The binder covered a patch of the DUF1922 domain-containing protein from a Thermoprotei archaeon where a loop runs into a strand, with a helix lying alongside. The surface there mixes small hydrophobic side chains and backbone groups with several charged residues.

The target sequence: MSRYVVFRCRHCGQVQATMASYSKRRCPYCGQVNEVSKVQVLAYASSAREASEAVSAIKLREAKGSSLS

The starting nanobody: QVQLQESGGGLVQAGGSLKLSCTASGLVSSLSTMGWFRQIARKKREFVASIFIIVGSTNYLDSVKGRFIISRDDAKNTLYLQMNSLKPEDTAVYYCAAMSSFGDFREARNYDYWGQGTQVTVSS

All the structures and outcomes here are predictions from a structural model, plausible but never measured. Numbering runs sequentially along each chain and follows no antibody scheme. Replaced residues always belong to the binder, and the residues they touch belong to the target.

The first variant changed Ser29 to Gly, Ser32 to Gly and Phe102 to Met. Both CDR1 serines grazed the target's Arg61, while Phe102, in CDR3, lay against Ile58, Arg61 and Glu62 and bonded through its backbone to Arg8. It would seem that these replacements left predicted affinity far lower. No reliable pose emerged, perhaps because glycines loosened CDR1 and methionine covered the helix less well than a ring.

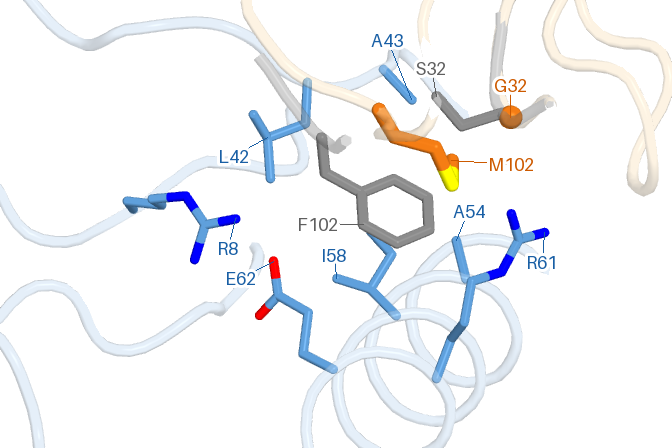
Phe102 to Met and Ser32 to Gly, overlaid on the earlier pose near target Ile58, Arg61 and Glu62, with old side chains gray, new ones orange and target residues blue. Throughout, dashed lines are the polar contacts of just the one model drawn; the description keeps to bonds found in a majority of the models.

Again from the start came Asn59 to Val, Asp104 to Phe and Arg106 to Leu. Asn59, in CDR2, rested on the target's Tyr44 and Arg106 on Val41, while Asp104 met Gln40 and Val41 and hydrogen-bonded to the latter's backbone. In this model, the binder appeared much worse at binding, with no settled position. Phenylalanine has no side-chain group to make that bond, which may have contributed.

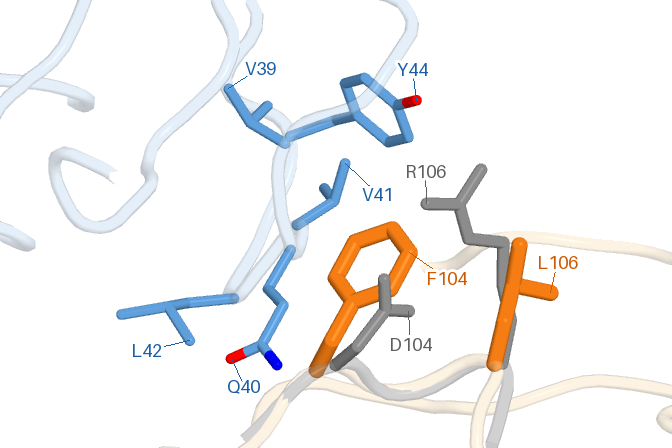
Asp104 to Phe and Arg106 to Leu, overlaid near target Gln40, Val41 and Tyr44.

Ile54 to Met, Asp104 to Glu and Phe105 to Val came next. Ile54 sat on the target's Ala57, and Asp104 held Val41. Phe105 covered Val41, Ala43 and Tyr44 and paired backbone to backbone with Val41. Against the starting design, this variant lost heavily on predicted affinity. Its placement was uncertain, but glutamate may have overreached where valine fell short.

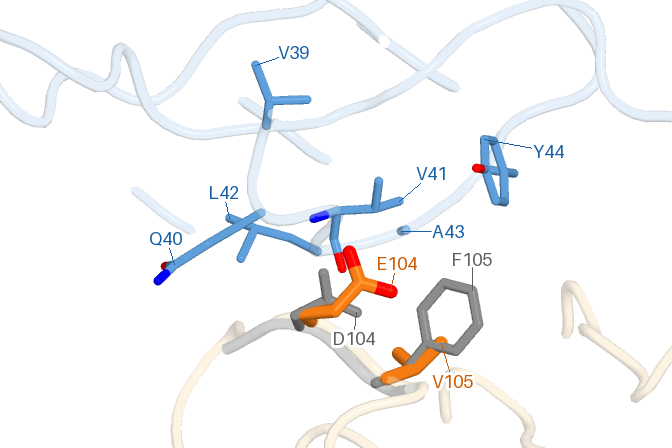
Asp104 to Glu and Phe105 to Val, overlaid near target Val41, Ala43 and Tyr44.

Within CDR2, Ile54 to Glu, Ser57 to Pro and Asn59 to Val altered contacts with the target's Ala57, the Tyr44 backbone and Tyr44 itself, respectively. The computed outcome was a large loss of binding, without a dependable pose. A charge beside alanine and a backbone-restricting proline were both plausible causes.

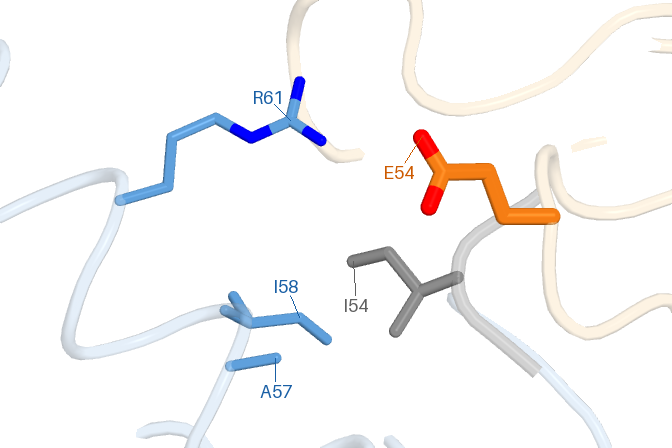
Ile54 to Glu, overlaid near target Ala57, Ile58 and Arg61.

Another variant combined Ile53 to Leu, Ser57 to Ile and Gly103 to Lys. Ile53 had no lasting contact, Ser57 bonded to the target's Tyr44 backbone, and Gly103 skimmed Val41 and Leu42. These replacements seemed to leave predicted affinity far higher, and this became the best design so far. Ile57 packed against Ala43 and Glu50, while the binder's Asn59 took over the bond to Tyr44. Leu53 and Lys103 touched little, so added hydrophobic burial at 57 was a likely, though unisolated, explanation.

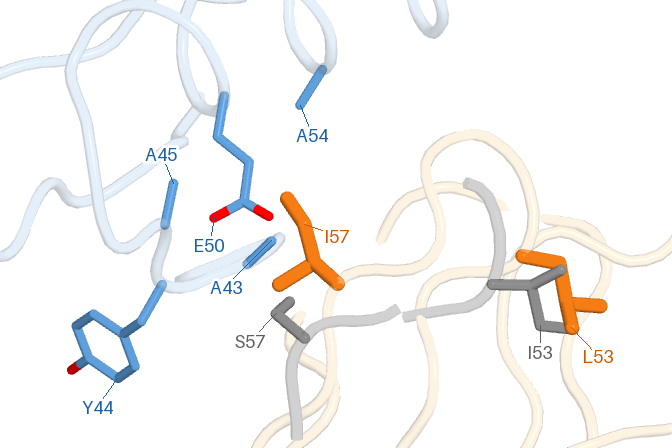
Ser57 to Ile and Ile53 to Leu, near target Ala43, Tyr44 and Glu50.

On that design came Phe52 to Leu, Asp104 to Gln and Phe105 to Val. Phe52 lay on the target's Ala54 and Ile58, Asp104 bonded to Val41, and Phe105 spanned Val41 through Tyr44. The modelled binder appeared far worse at binding. Leu52 made only glancing contact, Gln104 lost the hydrogen bond, and Val105 kept its backbone pairing but packed only against Leu42. The grip had probably thinned on strand and helix together.

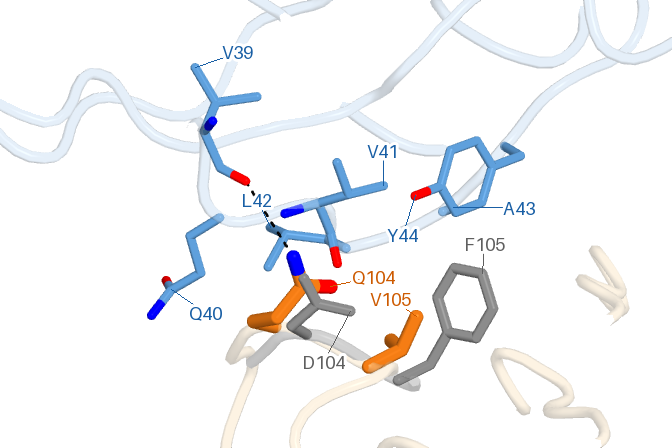
Asp104 to Gln and Phe105 to Val, near target Gln40 through Tyr44.

Ile57 to Thr and Asp104 to Ser changed the residues meeting the target's Ala43 and Glu50, and its Gln40 and Val41. Against the best design so far, this variant lost badly on predicted affinity and could not be placed reliably. Threonine offers less hydrophobic surface, and serine may have been too short to reach Val41.

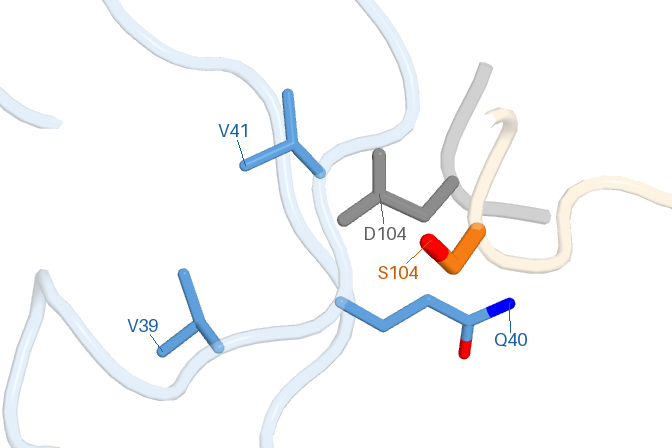
Asp104 to Ser, near target Val39, Gln40 and Val41.

Ser30 to Gly, Ile57 to Val and Asn59 to Gly shortened side chains that respectively brushed the target's Arg61, met Ala43 and Glu50, and held Tyr44. The outcome was a plain loss of predicted binding. Val57 no longer reached Ala43, Gly59 scarcely met Tyr44, and the binder's Arg106 lost its own bond to that tyrosine. A weaker hold on the strand seemed the likely cause.

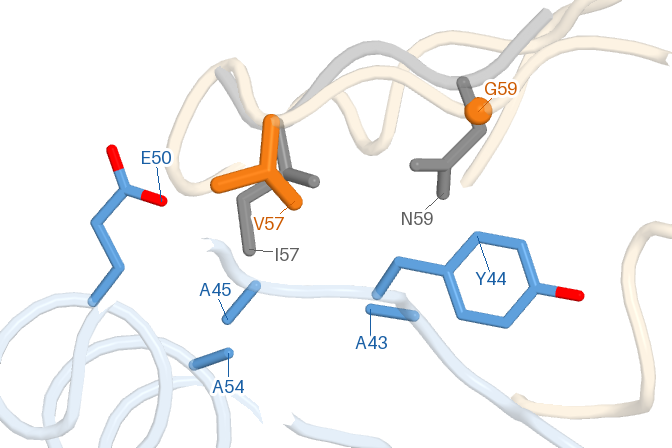
Ile57 to Val and Asn59 to Gly, near target Ala43, Tyr44 and Glu50.

Ser30 to Gly was then joined by Ile54 to Arg and Phe102 to Arg. All three old residues touched the target's Arg61, with Ile54 also on Ala57 and Phe102 on Ile58 and Glu62. Predicted affinity came out far lower, with no credible pose. Positive charges near Arg61 and Arg8 may have been repelled.

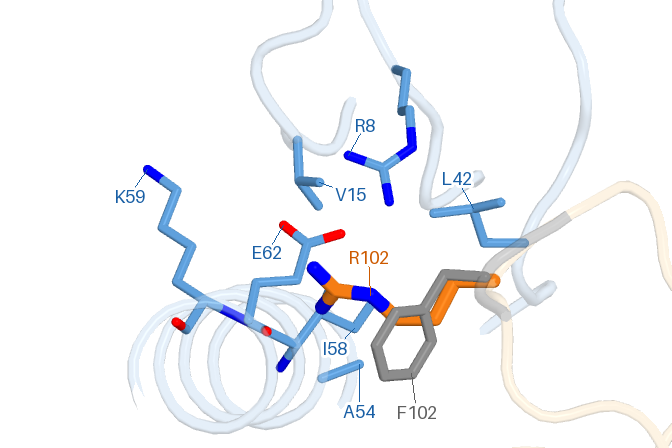
Phe102 to Arg, overlaid near target Arg8, Ile58 and Glu62.

Phe52 to Ile was paired with Asn110 to Asp. The ring had rested on the target's Ala54 and Ile58, whereas Asn110 had no persistent partner. In this model, the binder appeared better at binding, and both replacements were carried forward. Ile52 packed against Ala43, which the binder's Ile57 relinquished, Asp110 grazed Gln40, and the binder's Ser29 gained a backbone bond to Arg61. A small reseating of the loops may have helped.

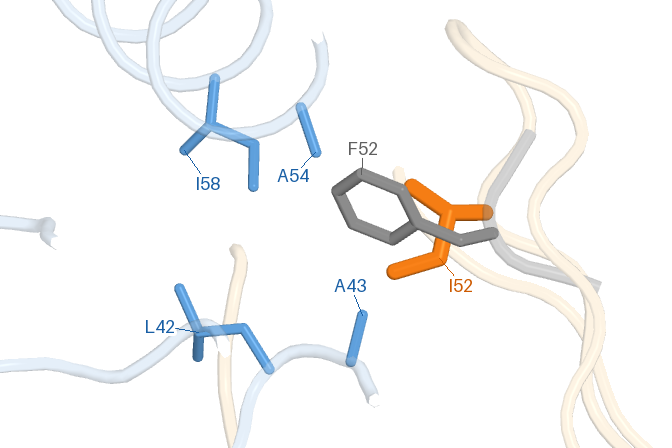
Phe52 to Ile, near target Ala43, Ala54 and Ile58.

Next were Ser32 to Ile, Ile57 to Phe and Arg106 to Thr. Ser32 had no regular contact, Ile57 lay on the target's Glu50, and Arg106 rested on Val41 and bonded to Tyr44. Against the best design so far, the variant lost by a wide margin on computed affinity and found no stable placement. The ring may have crowded the gap between strand and helix, and threonine could hardly match arginine's reach.

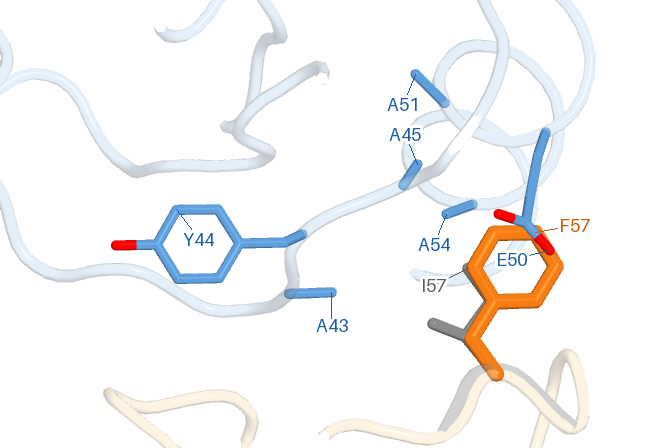
Ile57 to Phe, overlaid near target Ala43, Glu50 and Ala54.

Ile52 to Phe and Lys103 to Gly restored starting residues, alongside Ile54 to Pro. Ile52 had met the target's Ala43, Ile54 met Ala57 and Ile58, and Lys103 skimmed Gln40 through Leu42. The outcome was no real change in predicted binding, and the variant was set aside. Phe52 covered Ala43, Ala54 and Ile58 and Pro54 kept Ala57, but the binder's Ser29 lost its bond to Arg61. Gains and losses perhaps cancelled.

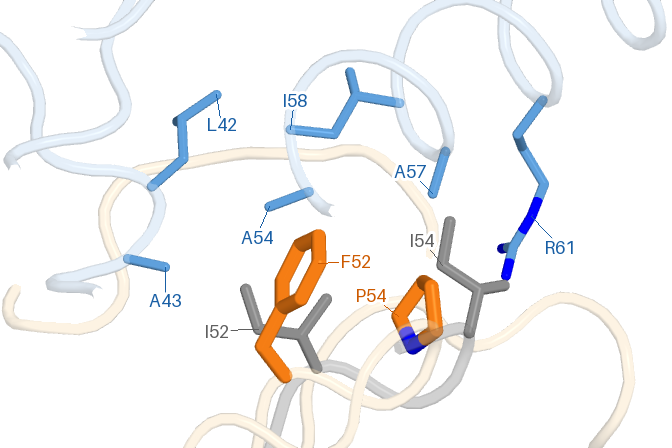
Ile52 to Phe and Ile54 to Pro, near target Ala43, Ala54, Ala57 and Ile58.

Ser29 to Gly, Ile54 to Thr and Phe105 to Arg affected, in order, that bond to the target's Arg61, packing on Ala57 and Ile58, and coverage of Val41 through Tyr44. These replacements seemed to leave modelled affinity much lower. The pose was unresolved, plausibly because polar groups now faced hydrophobic surfaces.

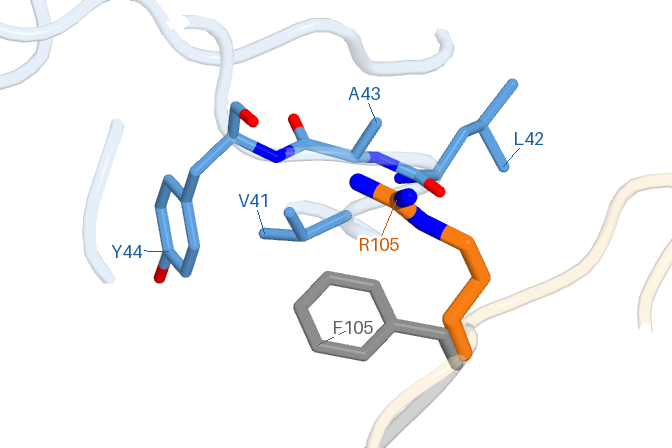
Phe105 to Arg, overlaid near target Val41 through Tyr44.

Then came Ser32 to Thr, Ile57 to Leu and Glu107 to Arg. Of these positions only Ile57 had a steady contact, with the target's Glu50. The modelled binder appeared better at binding and became the best design so far. Leu57 reached both Ala43 and Glu50 as the binder's Ile52 eased off Ala43. Thr32 brushed Arg61, and Arg107 brushed Lys38 and Val39. Leucine, branching farther from the backbone, may have fitted the gap better, though its share was not isolated.

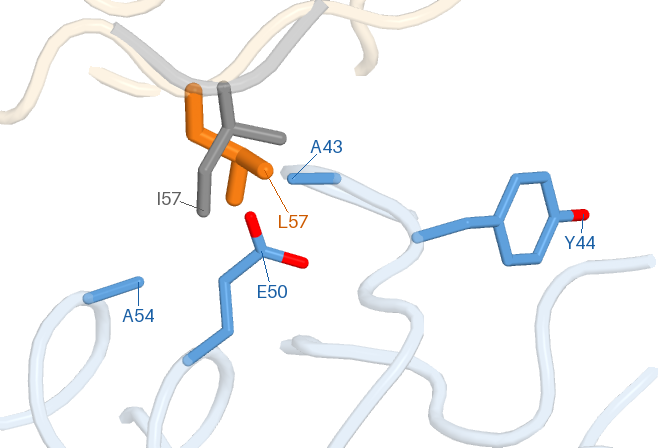
Ile57 to Leu, near target Ala43, Glu50 and Ala54.

Leu31 to Asn and Ile52 to Ala changed residues with only light contacts, the first to the target's Arg61 and the second to Leu42, Ala43 and Ile58. Against the new best design, the variant lost heavily on predicted affinity. Asn31 still grazed Arg61, Ala52 had no lasting partner, and the binder's Leu57 came off Ala43. These shifts hardly explained so large a drop, though the old side chains may have supported their loops.

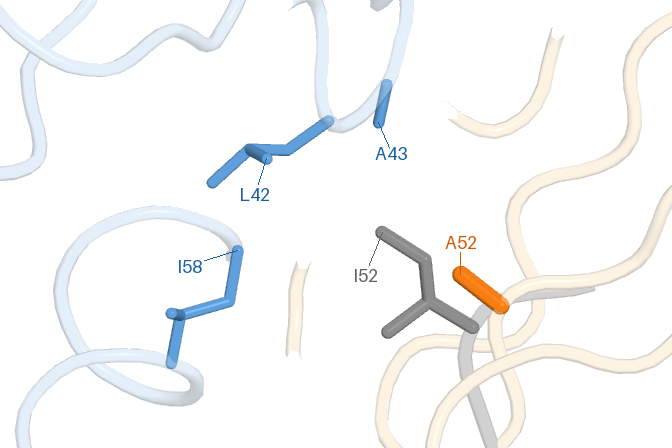
Ile52 to Ala, near target Leu42, Ala43 and Ile58.

Leu31 to Met accompanied Asp104 to Arg. Leu31 skimmed the target's Arg61, and Asp104 still met Gln40 and bonded to Val41. The computed outcome was a large loss of binding, with no trustworthy pose. Arginine is long and donates hydrogen bonds, so it was probably a poor substitute for a compact acceptor.

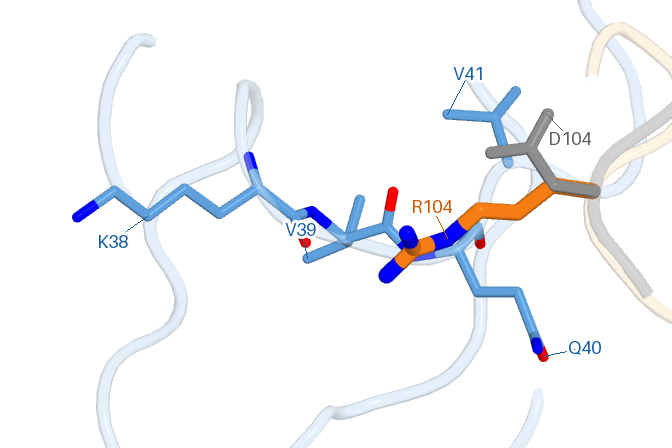
Asp104 to Arg, overlaid near target Lys38, Gln40 and Val41.

In CDR3, Phe105 to Arg came with Arg107 to Asp. Phe105 covered the target's Val41 through Tyr44, while Arg107 only brushed Lys38 and Val39. Predicted affinity ended up far lower, and the binder could not be positioned with confidence. A charge on the hydrophobic strand was again the likelier cause.

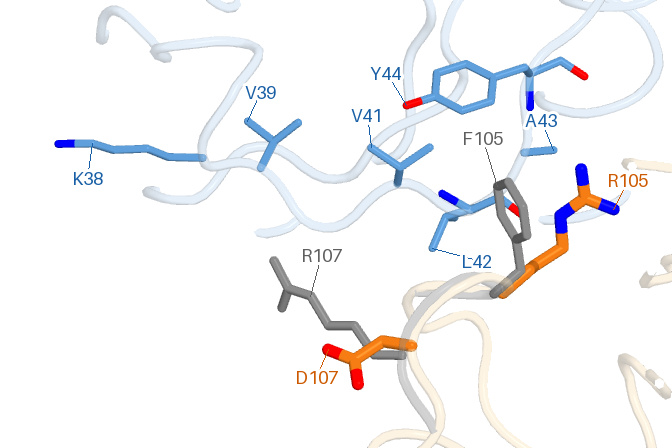
Phe105 to Arg and Arg107 to Asp, overlaid near target Lys38, Val41 and Tyr44.

Leu57 to Val, Asn59 to Val and Asp104 to Ser altered the packing on the target's Ala43 and Glu50 and the bonds to the Tyr44 and Val41 backbones. In this model, the binder appeared much worse at binding and had no clear pose. It had probably lost its hold at both ends of the strand.

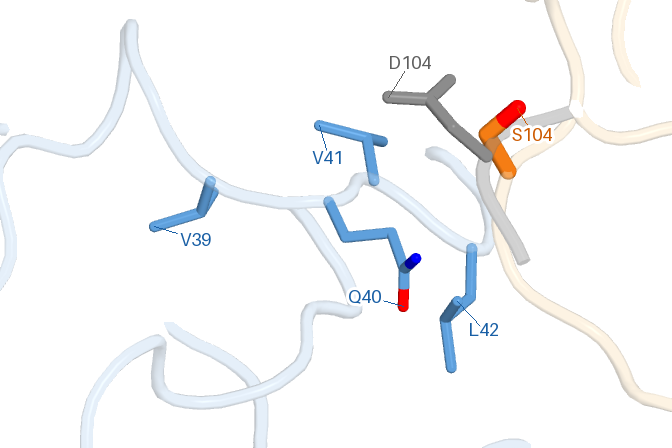
Asp104 to Ser, overlaid near target Gln40, Val41 and Leu42.

Ser30 to Gln was combined with Phe102 to Tyr and Phe105 to Leu. Ser30 bonded through its backbone to the target's Arg61. Phe102 bonded to Arg8 and lay against Leu42, Ile58, Arg61 and Glu62, and Phe105 covered Val41 through Tyr44. Against the best design so far, the variant lost badly on predicted affinity. Gln30 and Tyr102 kept those contacts, but Leu105 gave up Leu42 and Tyr44, and the binder's Leu57 left Ala43. Reduced coverage of the strand was the most visible explanation, though tyrosine's hydroxyl may also have cost something.

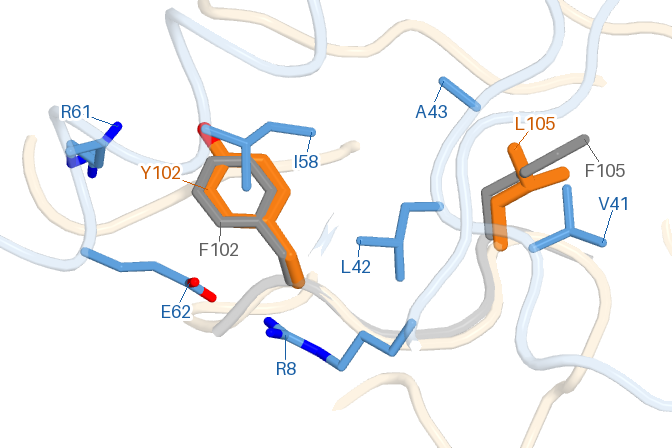
Phe102 to Tyr and Phe105 to Leu, near target Val41, Leu42, Ile58 and Arg61.

The best design overall therefore carried Thr32, Ile52, Leu53, Leu57, Lys103, Arg107 and Asp110. It had a confidently modelled interface and was predicted to bind far better than the start.

Its sequence: QVQLQESGGGLVQAGGSLKLSCTASGLVSSLTTMGWFRQIARKKREFVASIILIVGLTNYLDSVKGRFIISRDDAKNTLYLQMNSLKPEDTAVYYCAAMSSFKDFRRARDYDYWGQGTQVTVSS

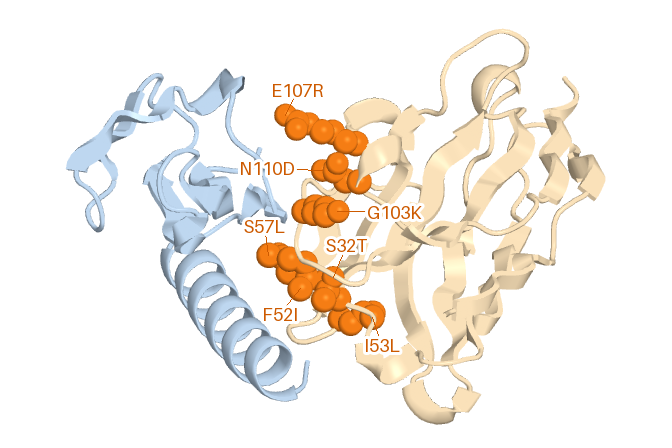
The whole final complex, with the target pale blue, the binder pale orange and side chains that differ from the start as orange spheres.

Replacements always came in groups, so each preference is an inference. The predictions favor a binder that grips the target's strand, with Asp104 bonding to the Val41 backbone, Phe105 covering Val41 through Tyr44, and Asn59 and Arg106 bonding to Tyr44. On the helix they favor Phe102 against Ile58, Arg61 and Glu62, a nonpolar residue such as Ile54 over Ala57, and the backbones of Ser29 and Ser30 at Arg61. Between strand and helix, they favor leucine or isoleucine at binder position 57 and isoleucine or phenylalanine at 52. They argue against charges at 54, 102 or 105, smaller side chains at 105, alanine at 52, short or aromatic side chains at 57, and replacing Asp104, since every variant that did so fared far worse.